# Nanobody substitutions against a bacterial DUF4180 protein

The target is a bacterial DUF4180 domain-containing protein.

Target sequence: MVKTTQYNGLTLIEFDSQGPRLGTERDASDVLSEAFAVDASVVVIPVDRLDPQFFELRSGLAGGFFQKLQNYDCRLVIVGDISAEVTASKSLHDFVYETNRRGHHLFVPDRQTMLDRL

Starting nanobody (both chains are numbered sequentially): QVQLQESGGGLVQAGGSLRLSCAASGNLSRVSSWGWYRQAPGKEREFVASIATNGDTLYADSVKGRFTISRDNAKNTVYLQMNSLKPEDTAVYYCAVKLREEGRPYERKTYWGQGTQVTVSS

Backbone model:
Amino acid sequence: MVKTTQYNGLTLIEFDSQGPRLGTERDASDVLSEAFAVDASVVVIPVDRLDPQFFELRSGLAGGFFQKLQNYDCRLVIVGDISAEVTASKSLHDFVYETNRRGHHLFVPDRQTMLDRL
Amino acid sequence: QVQLQESGGGLVQAGGSLRLSCAASGNLSRVSSWGWYRQAPGKEREFVASIATNGDTLYADSVKGRFTISRDNAKNTVYLQMNSLKPEDTAVYYCAVKLREEGRPYERKTYWGQGTQVTVSS
């Protein structure tokens, strides 16, 4: 289930927290297909929808997902609390920090922070 | 300031093939992706396929394995090769180009062609 939102000149497609886990390149393609169907350029995925391996950087899931969306100039926003994962892994901490610093894709703790960053 | 002209539509029997073309002109410097969409009578327009400027491709599940999107940069033309056509592929097919807006990342403007009819008879 997805929700289409208009915000500040952007069209967002927001994925429900309930549903199959996402993480593979095939999942990224499916997500992009849904985004293109509603002309969205911002894809919002709650942490609860992601495969737990997404936060294990050597799995390649996060990198592949990010790259697939970047190829189409679509912005990925991951919404939710990942403070435990970030605390447990320096590489994830550095990845999240650098991702947010560049600002192409975003990790945010909640929807309001997302809106503030858009 | 982009103009799109589709061609290649027509009537074909189920199982057959068609190749659609979309020639683009105008200022293409901000293109982020090229795409094909379709709309059957009484239905909403649906995504079919897209190709990014780096050559990456994307397909709707309903057409994967049967349709191929490609681009000729020299001719500013995008193609849709449609094989194993089914009656449910019957629709008006639209070429679209998504351009990045100047000064606003992730805001995009979509230019549409006028459409070409594809009819697949059983």
């Amino acid at each position: 289930m997805v929700k289409t939102t208009q915000y500040n000149g952007l069209t967002l497609i927001e994925f429900d927290s309930q549903g199959p886990r996402l993480g593979t390149e095939r999942d990224a393609s499916d997500v992009l297909s849904e985004a293109f169907a509603v002309d969205a350029s911002v894809v919002v995925i709650p942490v609860d929808r992601l495969d737990p391996q997404f936060f294990e950087l050597r799995s390649g899931l996060a990198g592949g997902f990010f790259q697939k969306l970047q190829n189409y100039d679509c912005r990925l926003v991951i919404v939710g609390d990942i403070s435990a994962e970030v605390t447990a892994s320096k590489s994830l901490h550095d990845f999240v920090y650098e991702t947010n610093r560049r600002g192409h894709h975003l990790f945010v703790p909640d929807r309001q922070t997302m809106l503030d960053r858009l | 300031q982009v103009q799109l002209q589709e061609s290649g539509g027509g009537l074909v029997q189920a199982g057959g093939s068609l190749r659609l073309s979309c020639a683009a002109s105008g200022n293409l410097s901000r293109v982020s992706s090229w795409g094909w969409y379709r709309q059957a009578p009484g239905k909403e327009r649906e995504f079919v396929a897209s190709i990014a400027t780096n050559g990456d491709t994307l397909y709707a599940d309903s057409v994967k394995g049967r349709f191929t999107i490609s681009r000729d940069n020299a001719k500013n033309t995008v193609y849709l090769q449609m094989n194993s056509l089914k009656p449910e592929d019957t629709a008006v097919y639209y070429c679209a180009v998504k351009l990045r807006e100047e000064g606003r990342p992730y805001e995009r403007k979509t230019y549409w062609g006028q459409g070409t009819q594809v009819t697949v008879s059983s």

The structures and binding effects described here, however plausible, are computed rather than measured.

## 1. Asp56Ser

Asp56Ser is predicted to bind far worse than the starting design, our first reference. In CDR2, Asp56 forms a salt bridge with target Lys68 and hydrogen-bonds to target Tyr72. Serine keeps a backbone hydrogen bond to Tyr72 but loses both side-chain bonds, which probably anchor this loop.

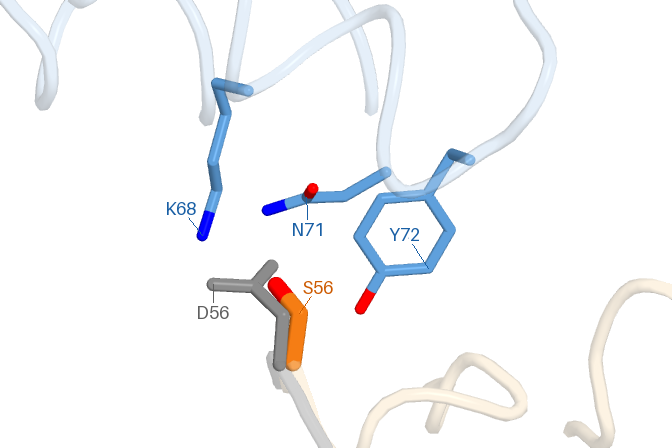
Asp56Ser beside target Lys68, Asn71 and Tyr72, with the old side chain gray, the new one orange and target residues blue. These views use one predicted model apiece and draw its polar contacts as dashes; the text goes by what most predictions agree on, which may be fewer bonds.

## 2. Tyr106Phe and Glu107Ala

Together, Tyr106Phe and Glu107Ala enhance predicted affinity, and this mutant becomes the reference. In CDR3, Phe106 gives up tyrosine's hydrogen bond to target His104 but keeps the backbone bond to target Ser41 and the packing against target Asp73, Cys74, Arg75 and His104. Ala107 only grazes target Gly9 and Leu10, where glutamate rested. Lost contacts hardly explain a gain, and neither substitution can be credited alone.

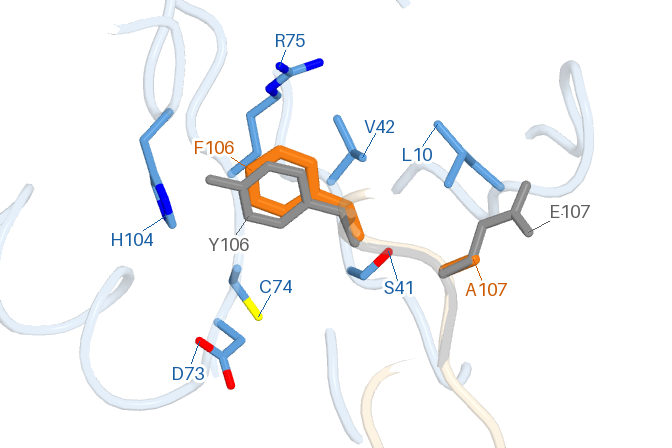
Tyr106Phe and Glu107Ala near target Leu10, Ser41, Arg75 and His104.

## 3. Thr110Asn

If Thr110Asn is introduced, binding is expected to stay about the same, so the reference stands. Either small polar side chain at this CDR3 position hydrogen-bonds to target Asp39. New hydrogen bonds elsewhere bring no clear benefit.

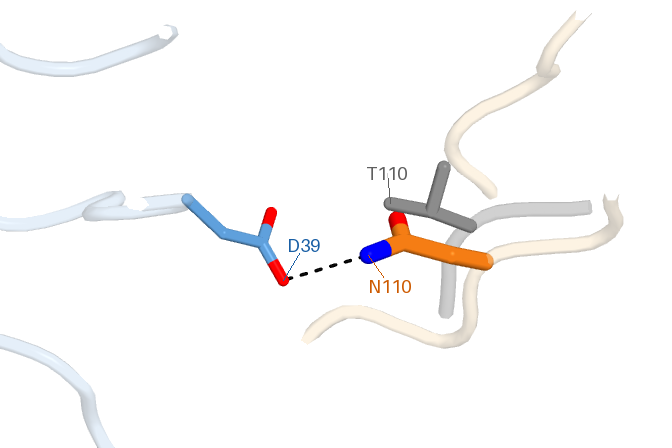
Thr110Asn beside target Asp39.

## 4. Arg100Lys and Thr110Tyr

With Arg100Lys and Thr110Tyr, the binder is modelled to engage the target less readily. Lysine in CDR3 still touches target Asp73 but, despite its charge, loses arginine's salt bridge. Tyr110 keeps the hydrogen bond to target Asp39 and packs against it, while binder Lys98 loses its own bridge to that residue. Either substitution could be responsible.

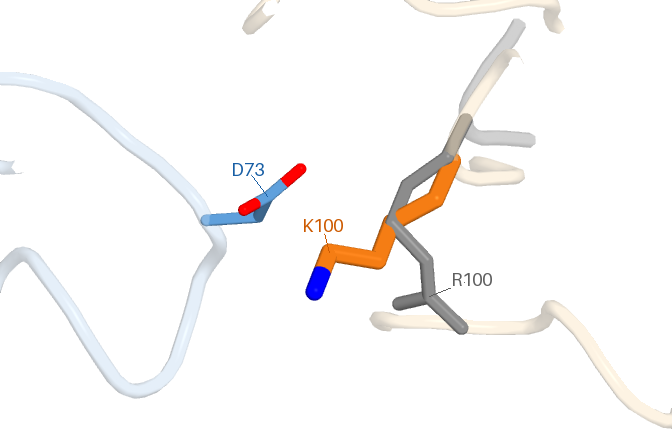
Arg100Lys beside target Asp73.

## 5. Ser50Thr and Phe106Val

Here is how the Ser50Thr and Phe106Val mutant fares: predicted binding is worse. Thr50 in CDR2 adds target Tyr72 to serine's contact with target Phe36, though binder Ser33 loses touch with Tyr72. Val106 contacts target Leu10 and Arg75 but no longer reaches Asp73, Cys74 or His104. Losing the broad ring is a plausible cause, although this pair cannot isolate it.

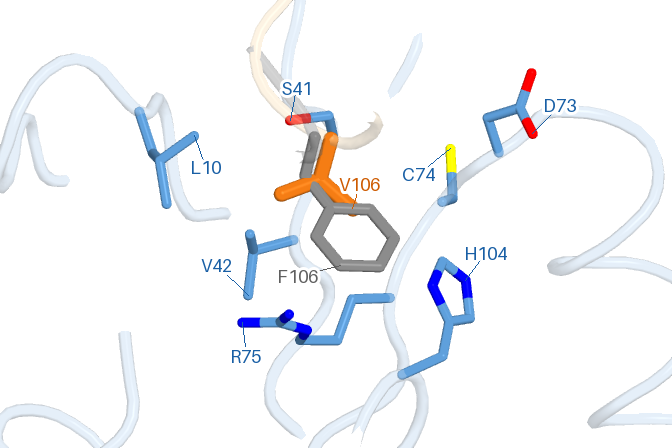
Phe106Val near target Leu10, Asp73, Cys74, Arg75 and His104.

## 6. Ser32His and Arg104Thr

For Ser32His with Arg104Thr, the prediction is weaker binding. Histidine in CDR1 lies against target Asp73, as serine does. In CDR3, Arg104 only brushes target Asn8 and Gly9, and threonine makes no lasting contact. These small differences do not explain the decline.

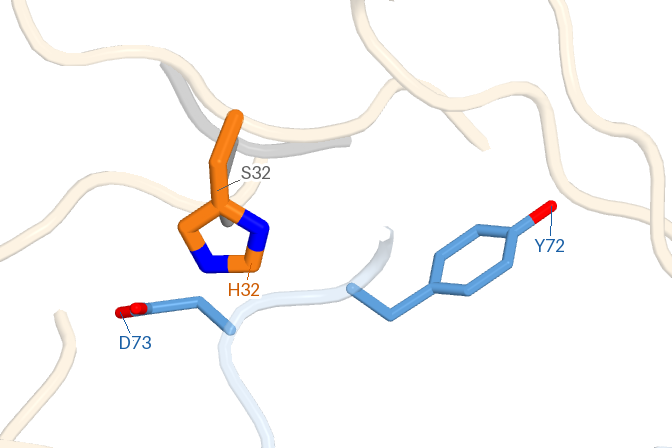
Ser32His beside target Tyr72 and Asp73.

## 7. Asp56Gln

The Asp56Gln substitution sharply reduces predicted affinity. Glutamine still packs against target Lys68, Asn71 and Tyr72, but the salt bridge and side-chain hydrogen bond disappear. Neighbouring binder Thr57 also loses its backbone bonds to Lys68 and Tyr72. As with serine, a neutral polar group seems a poor replacement for the carboxylate.

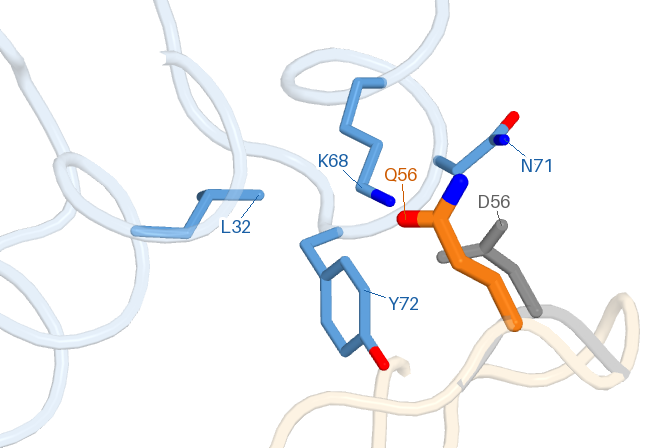
Asp56Gln among target Leu32, Lys68, Asn71 and Tyr72.

## 8. Phe106Lys

If Phe106Lys is introduced, binding is expected to weaken. The ring's packing and the backbone bond to target Ser41 give way to glancing contacts with target Asn8, Gly9, Leu10 and Arg75. Binder Arg100 also loses its bridge to target Asp73. A flexible cation probably sits poorly beside Arg75, unsettling CDR3.

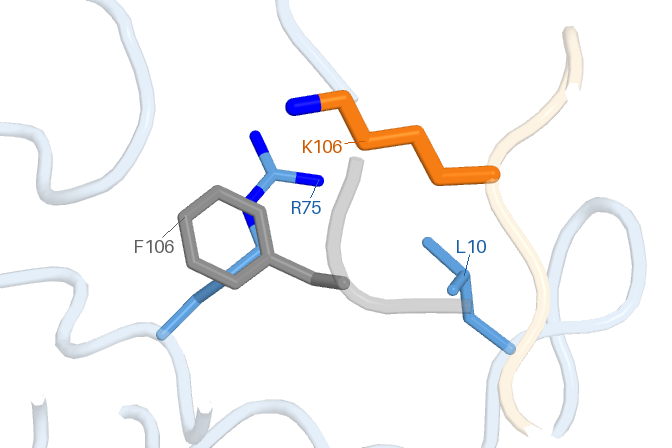
Phe106Lys near target Leu10 and Arg75, with the old binder superimposed on the new pose.

## 9. Leu58Trp and Arg104Tyr

Carrying Leu58Trp and Arg104Tyr, the binder is predicted to bind far less readily, and it finds no reliable orientation on the target. In the reference, CDR2's Leu58 nestles among the target's helical Ser29, Leu32, Phe36 and Tyr72, while binder Arg104 is peripheral. I suspect tryptophan is too bulky for that largely hydrophobic site, but the tyrosine may contribute.

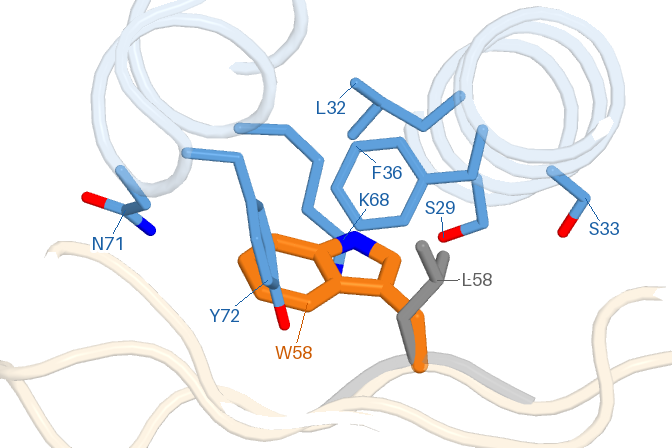
Leu58Trp near target Ser29, Leu32, Phe36 and Tyr72, with the mutant superimposed on the earlier design's pose.

## 10. Arg100Asn and Phe106Leu

The story with Arg100Asn and Phe106Leu is one of poorer predicted binding. Asn100 trades the salt bridge with target Asp73 for a hydrogen bond. Leu106 keeps the backbone bond to target Ser41 but packs only against target Arg75. Both positions give something up, so the cost cannot be apportioned.

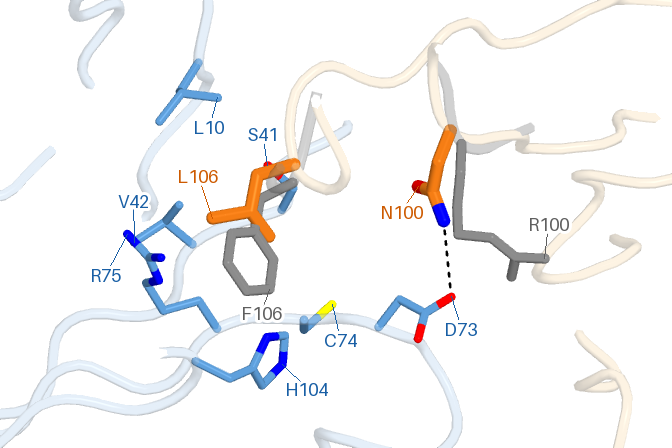
Phe106Leu and Arg100Asn near target Ser41, Asp73, Arg75 and His104.

## 11. Asp56Thr and Phe106Ile

For Asp56Thr with Phe106Ile, the computed verdict is far worse. No dependable pose emerges, so the new contacts cannot be read. The mutant lacks both the carboxylate that pairs with target Lys68 and the ring that lies against target Arg75 and His104. Earlier mutants suggest that losing Asp56 could suffice, though isoleucine may add to the damage.

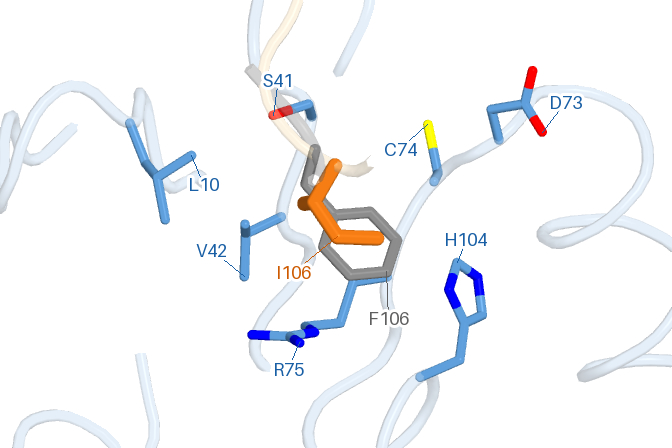
Phe106Ile near target Ser41, Arg75 and His104.

## 12. Arg100Tyr

The Arg100Tyr substitution lowers predicted affinity. Arginine packs against target Asp73 and pairs with its charge, whereas tyrosine scarcely reaches it. With no accompanying substitution, this is more direct evidence that the salt bridge matters.

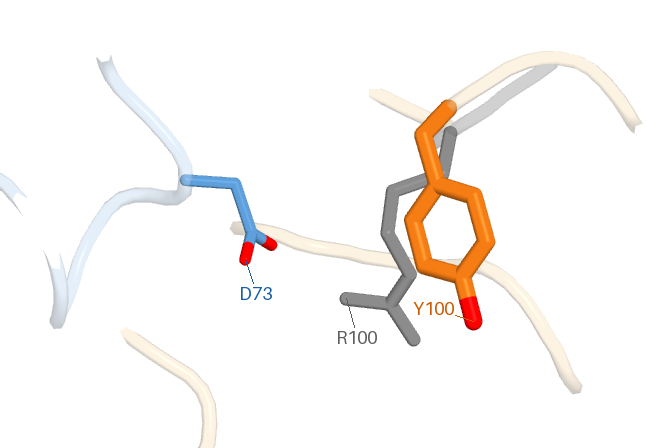
Arg100Tyr beside target Asp73.

## 13. Arg100Glu

If Arg100Glu is introduced, modelled binding weakens. Glutamate makes no persistent target contact, as one might expect of an acid facing target Asp73. Repulsion need not be the main cause, since every replacement tried here, whatever its charge, loses the bridge.

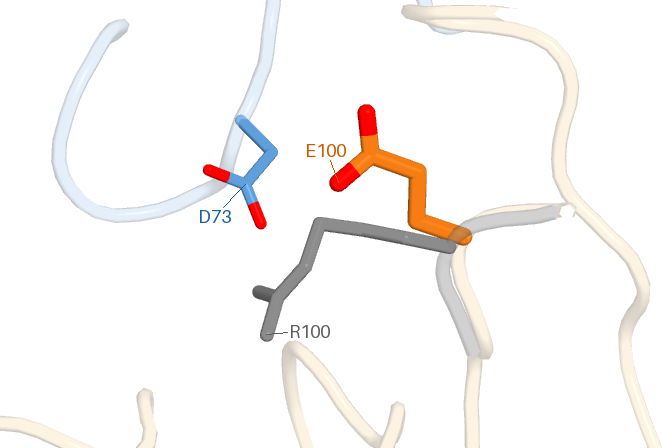
Arg100Glu near target Asp73.

## 14. Asn54Met

With Asn54Met, the binder is expected to engage the target less readily. Asn54 in CDR2 touches and hydrogen-bonds to target Asn71, while methionine holds no stable contact. This spot appears to suit a short polar partner better than a long hydrophobic one.

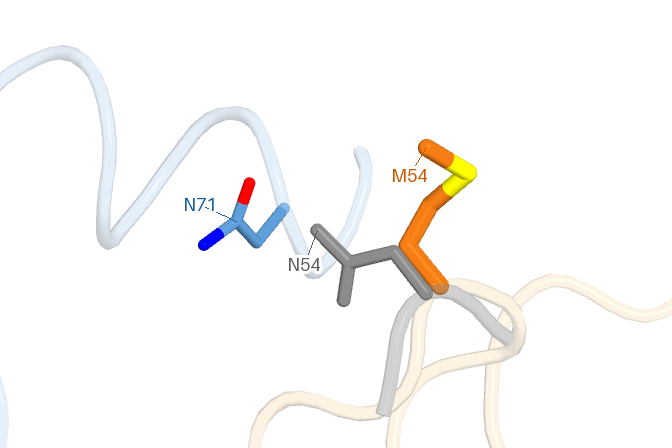
Asn54Met near target Asn71.

## 15. Lys98Phe

As for the Lys98Phe mutant, it is predicted to bind about as well as the reference, which stays unchanged. Phenylalanine in CDR3 preserves the packing against target Phe36 but drops the salt bridge to target Asp39. Binder Arg108 now bridges to Asp39 instead, which may compensate.

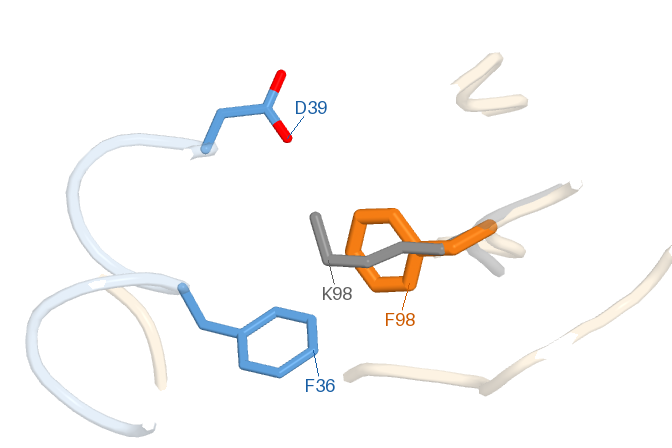
Lys98Phe beside target Phe36 and Asp39.

## 16. Ser32Met and Thr57Ile

For Ser32Met with Thr57Ile, the prediction is much weaker binding. Met32 keeps serine's contact with target Asp73. Ile57, however, loses threonine's backbone bonds to target Lys68 and Tyr72 and only skims them. Disturbance of CDR2 is the likelier cause, though neither substitution is tested alone.

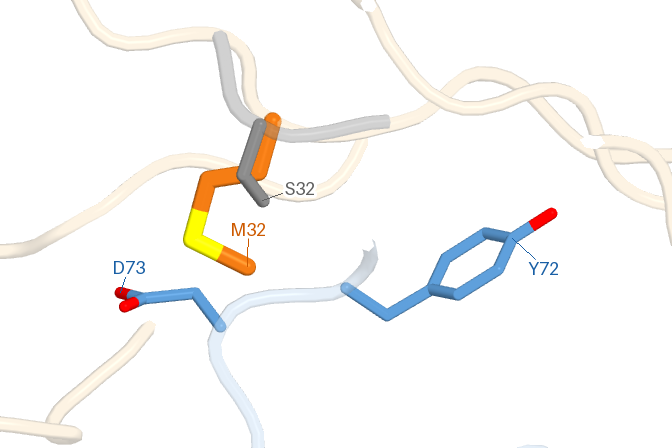
Ser32Met beside target Tyr72 and Asp73.

## 17. Arg108Leu

The Arg108Leu substitution enhances predicted affinity, making this mutant the reference. Leucine in CDR3 keeps the packing against target Ser41 but gives up arginine's hydrogen bonds to the backbone of target Ala40 and Tyr72. Binder Ser32 now hydrogen-bonds to that Tyr72 backbone and to target Asp73, and binder Arg104 to the backbone of target Asn8. Binder Phe106 loses contact with Asp73 and Cys74. Removing the long charged side chain may let the neighbouring loops settle more favorably.

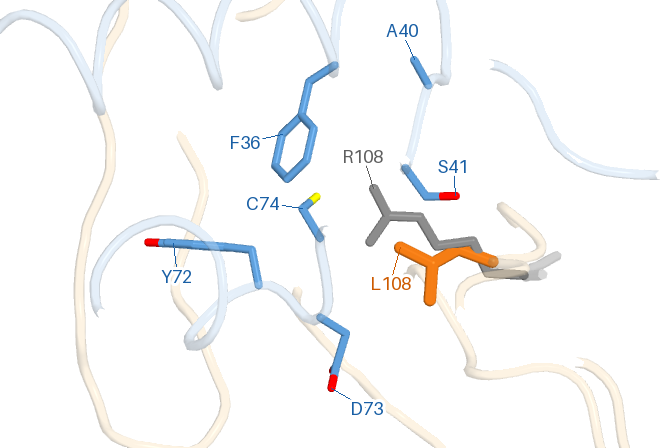
Arg108Leu near target Ala40, Ser41, Tyr72 and Asp73.

## The final design

The best design carries Tyr106Phe, Glu107Ala and Arg108Leu. It is predicted to bind far better than the starting nanobody, with a confidently modelled interface.

Final sequence: QVQLQESGGGLVQAGGSLRLSCAASGNLSRVSSWGWYRQAPGKEREFVASIATNGDTLYADSVKGRFTISRDNAKNTVYLQMNSLKPEDTAVYYCAVKLREEGRPFALKTYWGQGTQVTVSS

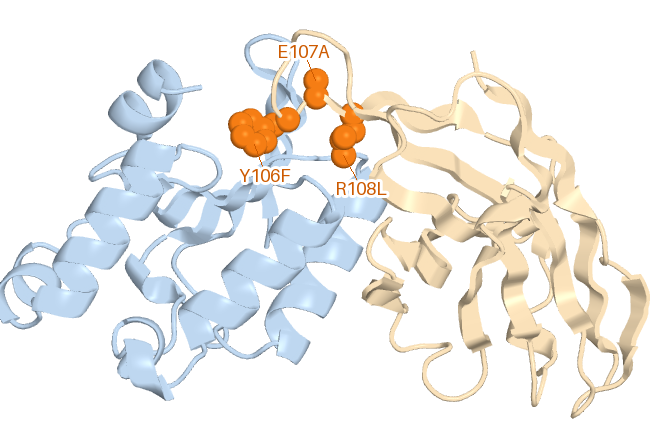
The whole final complex, with the target pale blue, the binder pale orange and side chains that differ from the start as orange spheres.

## What this target wants from a binder

The predictions favor keeping CDR2 closely fitted to the target's helices. Binder position 56 needs aspartate, among the residues tried, to engage target Lys68 and Tyr72, and position 54 suits a short polar partner for target Asn71. Thr57 and Leu58 also look worth keeping for their backbone bonds and leucine's hydrophobic fit, though both are changed only in double mutants.

In CDR3, the predictions favor arginine at 100 opposite target Asp73, an aromatic ring at 106 against target Arg75 and His104, and leucine over arginine at 108 beside target Ser41. Alanine at 107 is supported only alongside Phe106. There is latitude at 98, where lysine or phenylalanine can meet target Phe36, and at 110, where threonine or asparagine can bond to target Asp39.

The predictions argue against neutralizing Asp56, replacing Arg100 or putting lysine at 106, and more tentatively against aliphatic residues at 106 or extra bulk at 58. Nor do they reward every hydrogen bond, since both improving mutants give up at least one.